User: One face of a bacterial MOSC domain-containing protein offers a helix rich in greasy side chains, with aromatic and charged groups scattered along it and on nearby loops. How does a 69-residue minibinder cover the grease while satisfying the polar groups?

The target is: MLFYDDLHQYLDDQIAKLQTLKSADMPNEGVILEVLGPANDQNIESNPGGHSVTQRVDELRIDHQGILGDRHRGLTRSSRSREYPLYHRTHSQIVNRRQLMVVSEDECTALTKALGVKITPELLGANLVIRSTGETPFYLSDLPVNSYFVISGAGASEPAVPPLATLVHYVQQKGCSLTGSAVAKTHSDPELVRRFVEVSENRRGILCSVEHPVEEAVALRAGQHVFFRFPMGSCY

The starting binder is: MKAKDRFADSIISIIKVFLKEANPEILRMAFRILIPEKKEKIKELAKEYGMSEEEIDKLFRRIEEAINS

The predicted pose of the binder on its target:
Amino acid sequence: MLFYDDLHQYLDDQIAKLQTLKSADMPNEGVILEVLGPANDQNIESNPGGHSVTQRVDELRIDHQGILGDRHRGLTRSSRSREYPLYHRTHSQIVNRRQLMVVSEDECTALTKALGVKITPELLGANLVIRSTGETPFYLSDLPVNSYFVISGAGASEPAVPPLATLVHYVQQKGCSLTGSAVAKTHSDPELVRRFVEVSENRRGILCSVEHPVEEAVALRAGQHVFFRFPMGSCY
Amino acid sequence: MKAKDRFADSIISIIKVFLKEANPEILRMAFRILIPEKKEKIKELAKEYGMSEEEIDKLFRRIEEAINS
Repeated sequence: MLFYDDLHQYLDDQIAKLQTLKSADMPNEGVILEVLGPANDQNIESNPGGHSVTQRVDELRIDHQGILGDRHRGLTRSSRSREYPLYHRTHSQIVNRRQLMVVSEDECTALTKALGVKITPELLGANLVIRSTGETPFYLSDLPVNSYFVISGAGASEPAVPPLATLVHYVQQKGCSLTGSAVAKTHSDPELVRRFVEVSENRRGILCSVEHPVEEAVALRAGQHVFFRFPMGSCY
Repeated sequence: MKAKDRFADSIISIIKVFLKEANPEILRMAFRILIPEKKEKIKELAKEYGMSEEEIDKLFRRIEEAINS
């Protein structure tokens, strides 16, 4: 039942995103505004699906397994109970499509306005914050799966060949009660747990995996330029 | 690449991403039920992207191939 309904909703959501993308108003470039790593290990959940707050750092080193030193690192991860209908059982080893959490500045602004309290990338557990170069708000949650980000050097006017890094979006980050609890505790308002889950549905950012680099880690830093690309099914 | 071709490729990617991530036999069974239910929506959107009836028929053959791959 839930598995079938979840897949039904997934297809409807992706079709709607493709309908929206036809408008051609979507920005295709941005810049890394901030990079963030694990904050105080005392807040890190032992469950890979648990919420962990982040803190601003000078650089994130990444390779094909994700962020060096991060608990979400790996080519594979254990499946969770929510994913059981898709995988024969909980804790099956599956492809890790949740290596990095990426949010836009505009998503943080939208959440702050909707909740009436400051919602920071740190509180959301983000690893990268993107500012688009366009004038309209840019919500990463509006991107369909297989959208990808070509990261190039600061000031780049076109995608680097080869890129500094390539990140692929596979999973939309959803509002969850664990993140809502962190928000509620930070702002001393228990009603924020439920309100966060409600308002963050399509404003919570996205999860990515690193497709490039494969071998030697590279450093991601604020100021690096990002080019967004619409999926090319034949190339994937 | 034309917008209609990117649209077609995106539909195929949406299906293939799921088949790569999870138990493909269970997902194939589910997609064989769900894709026909979405067929009208997909056709309408394909027409908005400028696809002909022949191109739409080809897209659905590609979808079938992707489900069974």

Reply: It lays two helices across the site, and each step tests a pair of swaps against the incumbent, the best design so far. All structures and outcomes here are computed, so experiments could tell a different story. Names such as Y10 refer to the target unless marked as the binder's.

User: Step one is F to K at position 18 and I to L at 26. The phenylalanine touches L7, Y10 and L86, and the isoleucine touches F3. What happens?

Reply: Computed binding goes up sharply, and this becomes the incumbent. The lysine keeps L7 and Y10 but loses L86, while the leucine stays on F3. Lysine's carbon chain can pack with its charged tip in water, but these contacts explain neither the size of the gain nor which swap supplies it.

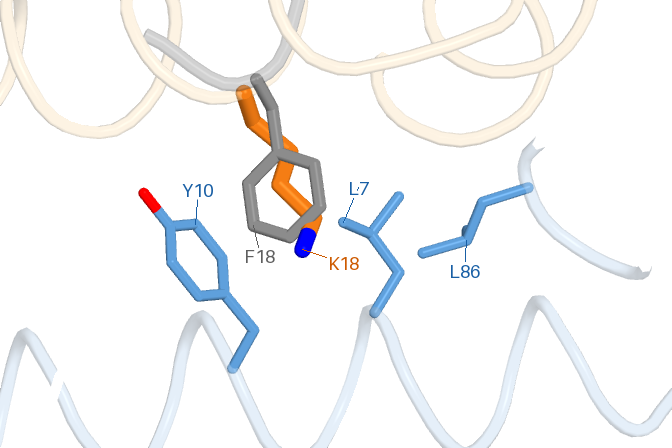
F to K at binder position 18 beside L7, Y10 and L86, with the old side chain gray, the new one orange and target residues blue. In every panel, a dashed line is a polar contact in that particular model; the discussion ignores those that don't recur across predictions.

User: What about K to M at position 20, which rests on Y236, with L to Q at 27, which rests on L7?

Reply: Computed binding holds about level, so the incumbent stays. The methionine only grazes R97, and the glutamine lies against F3. Neither old contact seems essential.

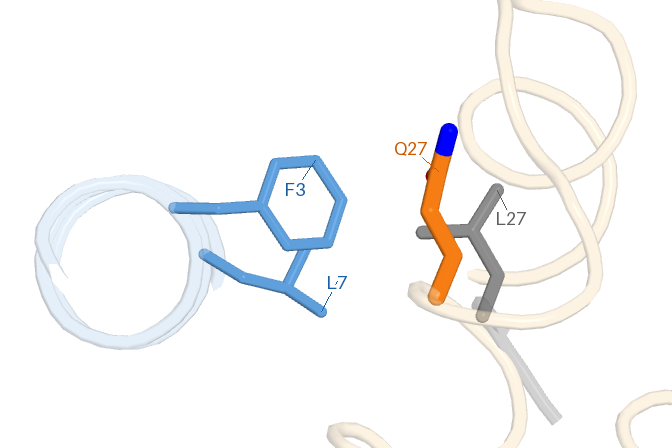
L to Q at binder position 27, with F3 and L7.

User: Next come L to F at position 27, on L7, and K to E at 38. That lysine hydrogen-bonds to H8, touches L11 and forms a salt bridge with D12.

Reply: Computed binding goes down steeply. The phenylalanine reaches F3 and L7, and the glutamate keeps H8 and L11 but puts a negative charge beside D12. Turning attraction into repulsion is the likely cost, though the ring may contribute.

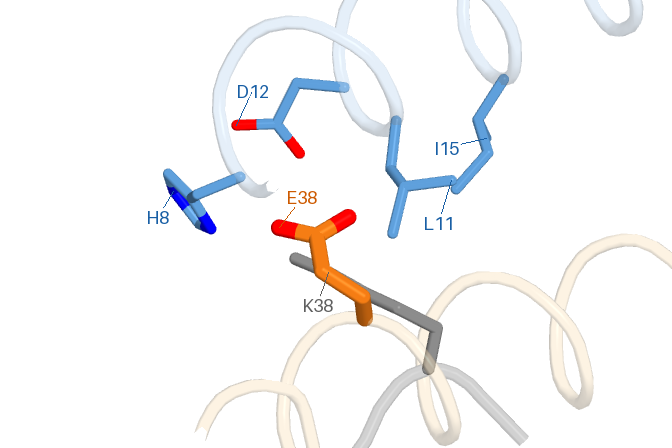
K to E at binder position 38, with H8, L11, D12 and I15.

User: And V to D at position 17 with I to H at 33? The valine nestles against V145, N146 and Y170, its backbone hydrogen-bonded to R97. The isoleucine touches Y4.

Reply: The pair sends computed binding far down. The histidine keeps Y4, while the aspartate trades the valine's contacts for a salt bridge with R97. That bridge probably cannot repay the lost packing and the cost of stripping water from a charge.

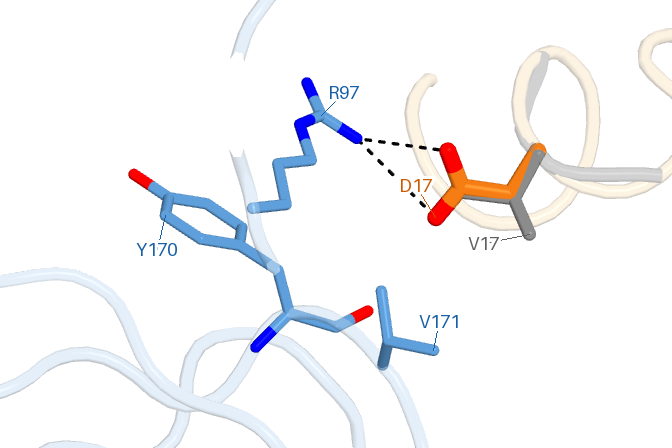
V to D at binder position 17, the old binder laid onto the new pose, with R97, Y170 and V171.

User: Suppose F goes to M at position 7 and K to V at 16, where the old residues touch L18 and Y236 respectively.

Reply: Little changes in computed binding, and neither swap is kept. The methionine brushes L18 and P231, and the valine finds no lasting partner. Both positions appear forgiving.

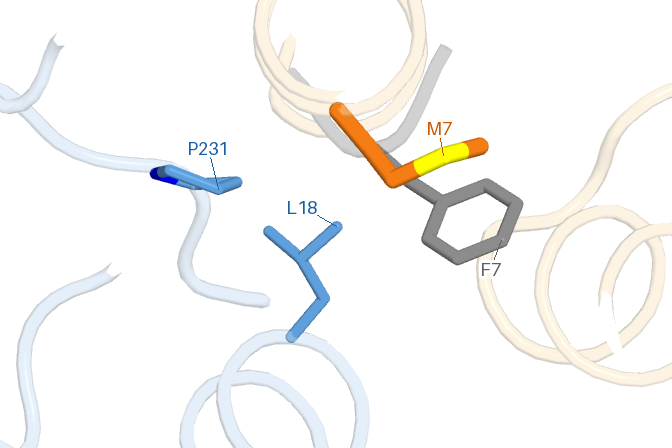
F to M at binder position 7, with L18 and P231.

User: How about V to Q at position 17, the valine by V145, N146 and Y170, with N to D at 23, whose backbone hydrogen-bonds to that of L86?

Reply: Computed binding goes down a long way. The glutamine retains only Y170, and the aspartate touches H88 without the backbone bond. A long polar side chain likely fits the valine's niche poorly, although the binder's loop loses a tie too.

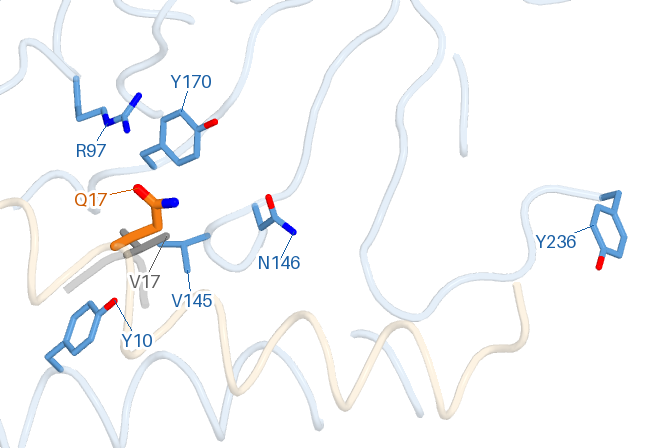
V to Q at binder position 17, with Y10, R97, V145, N146, Y170 and Y236.

User: Take S to R at position 13 and A to Y at 22. The serine hydrogen-bonds to N146, and the alanine sits against L86 and Y87.

Reply: There is a large drop in computed binding. The arginine touches N146 and Y236 without that hydrogen bond, and the tyrosine exchanges L86 for H88 while keeping Y87. Both are much bulkier, so crowding at either spot is plausible.

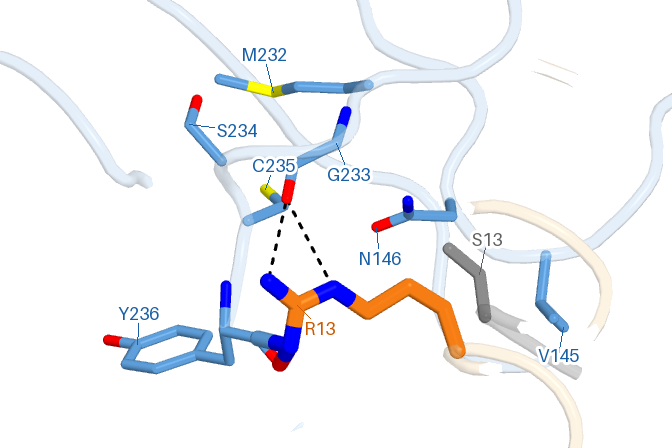
S to R at binder position 13, with V145, N146 and the stretch from M232 to Y236.

User: What of V to N at position 17 and N to T at 23, starting again from the valine's niche and the backbone bond to L86?

Reply: Down goes computed binding. The asparagine keeps the R97 bond and Y170 but lets go of V145 and N146. The threonine bonds to the backbone of Y87 in place of L86. Lost nonpolar packing may again be responsible.

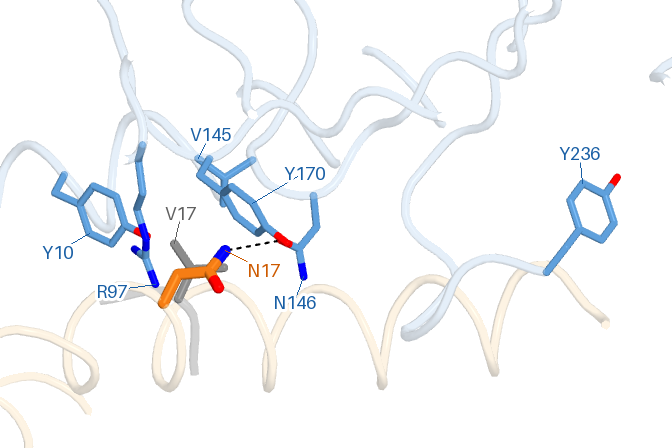
V to N at binder position 17, with Y10, R97, V145, N146, Y170 and Y236.

User: Now S to E at position 13, the hydrogen-bond partner of N146, and L to F at 26, which touches F3.

Reply: Computed binding goes down, even though the phenylalanine spreads over M1, F3 and Y87. The glutamate touches N146 but makes no hydrogen bond. Arginine lost that bond too, which suggests the small hydroxyl matters.

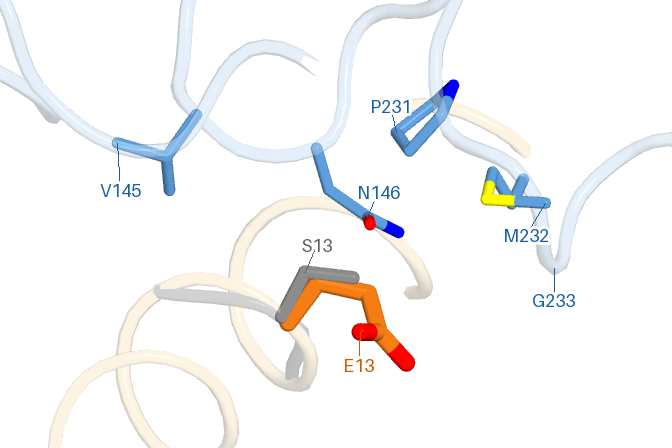
S to E at binder position 13, with V145, N146, P231, M232 and G233.

User: And V to A at position 17 with N to D at 23, from the same niche and L86 bond?

Reply: This takes computed binding down as well. The alanine hardly reaches Y10, R97 and Y170, and the aspartate only skims L86. The drop is smaller than when glutamine accompanied this same aspartate, so underfilling the niche seems less costly than inserting a long polar group.

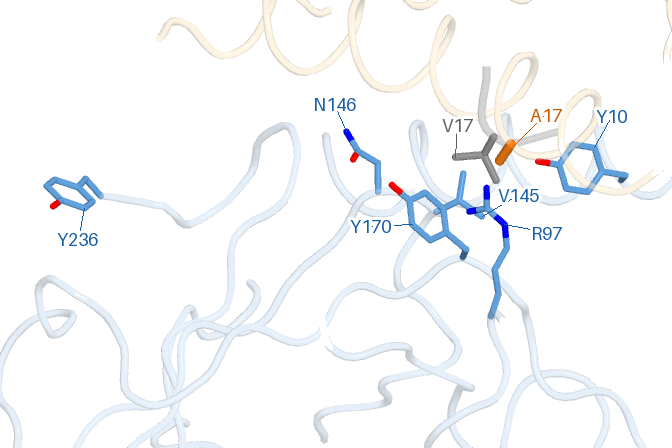
V to A at binder position 17, with Y10, R97, V145, N146, Y170 and Y236.

User: Consider I to L at position 14 and F to L at 31. The isoleucine touches Y10 and Q14, with a backbone hydrogen bond to Y10. The phenylalanine covers L7 and L11.

Reply: Computed binding goes down. Both leucines keep the same partners, so the contacts do not explain it. Side-chain shape may matter at either position.

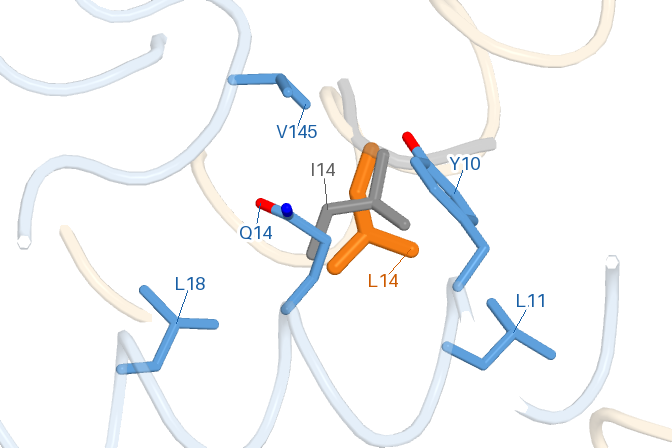
I to L at binder position 14, with Y10, L11, Q14, L18 and V145.

User: What follows from R to I at position 6, on F230, and L to V at 26, on F3?

Reply: Computed binding barely moves, leaving the incumbent in place. Each new residue keeps its predecessor's partner, so a modest aliphatic surface seems enough at both spots.

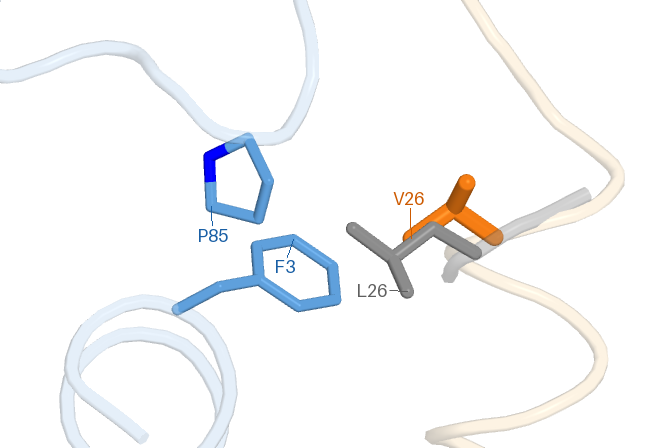
L to V at binder position 26, with F3 and P85.

User: Then K to Q at position 16, on Y236, and Y to W at 49. The tyrosine touches L18 and K22 and hydrogen-bonds to both their backbones.

Reply: Computed binding goes up, and both swaps join the incumbent. The glutamine just brushes C235. The tryptophan keeps only the L18 hydrogen bond but lies across L21, K22 and F230, and binder R6 gains a bond to the F230 backbone. The broader ring is the likelier cause, though it is not tested alone.

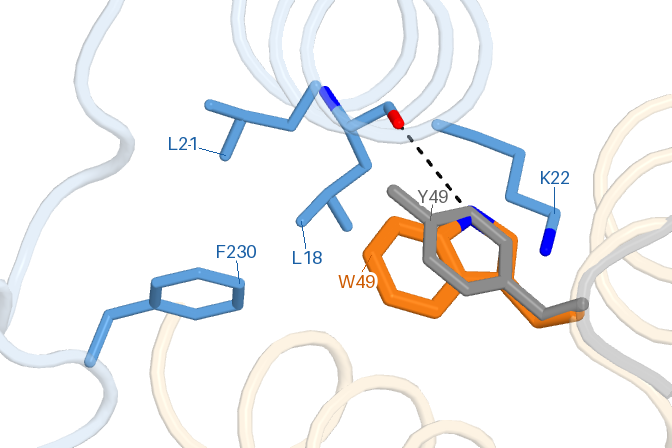
Y to W at binder position 49, with L18, L21, K22 and F230.

User: How do R to W at position 6 and L to Y at 27 fare? The arginine has that F230 bond, and the leucine now touches F3, L7 and L86.

Reply: They bring computed binding down. The tryptophan leaves F230 for L18, L21, P231 and the N146 backbone, and the tyrosine loses L86. Binder V17 also loses its hold on R97 and N146, so the bulky rings may be displacing a good fit nearby.

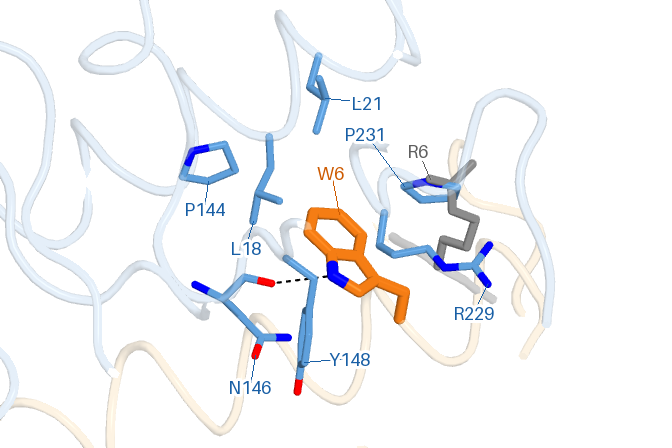
R to W at binder position 6, with L18, L21, P144, N146, Y148, R229 and P231.

User: What about K to A at position 20, on Y236, and E to G at 21, which hydrogen-bonds to Y87 and forms a salt bridge with R97?

Reply: Computed binding goes down heavily. The alanine scarcely meets R97, the glycine scarcely meets Y87, and binder W49 slips off F230. Since methionine was tolerated at 20, losing the glutamate is the stronger suspect, and glycine may also loosen the helix.

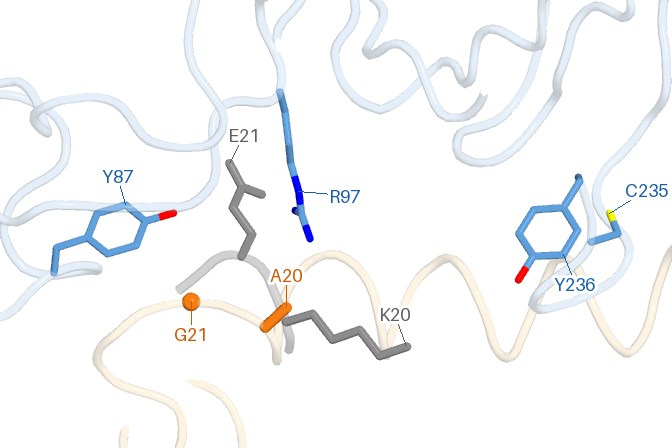
E to G at binder position 21 and K to A at 20, with Y87, R97, C235 and Y236.

User: Which design comes out best?

Reply: The one carrying K to Q at position 16, F to K at 18, I to L at 26 and Y to W at 49. Its computed binding is far above the start's, and its interface is predicted with confidence.

Its sequence is: MKAKDRFADSIISIIQVKLKEANPELLRMAFRILIPEKKEKIKELAKEWGMSEEEIDKLFRRIEEAINS

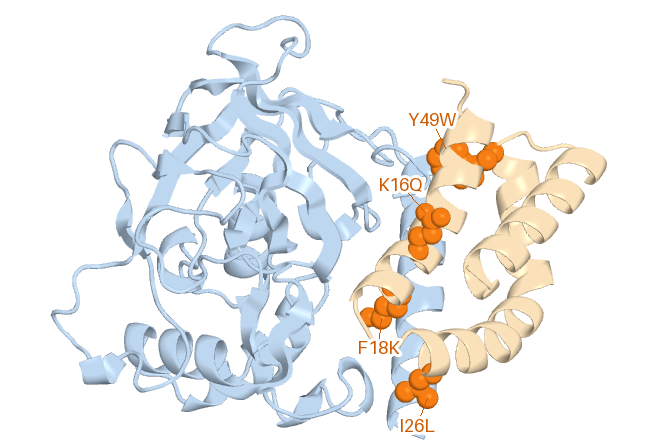
The final complex, target pale blue and binder pale orange, with side chains that differ from the start as orange spheres.

User: So what does this target want from a binder?

Reply: Swaps come in pairs, so single positions are judged by inference. On the binder's first helix, the predictions favor a small hydroxyl at 13 for N146, isoleucine at 14, a compact branched hydrophobe at 17 for V145 and Y170, lysine at 18, and an acid at 21 for R97 and Y87. In the loop they favor alanine at 22 and asparagine at 23, beside L86.

On the second helix they favor an aliphatic residue at 26 against F3, phenylalanine at 31 over L7 and L11, a positive charge at 38 for D12, and tryptophan at 49 reaching L21 and F230. Positions 7, 16 and 20 look more tolerant. The predictions argue against polar or undersized side chains at 17, long ones at 13, glycine at 21, an acid facing D12, and added rings at 6, 22, 26 or 27.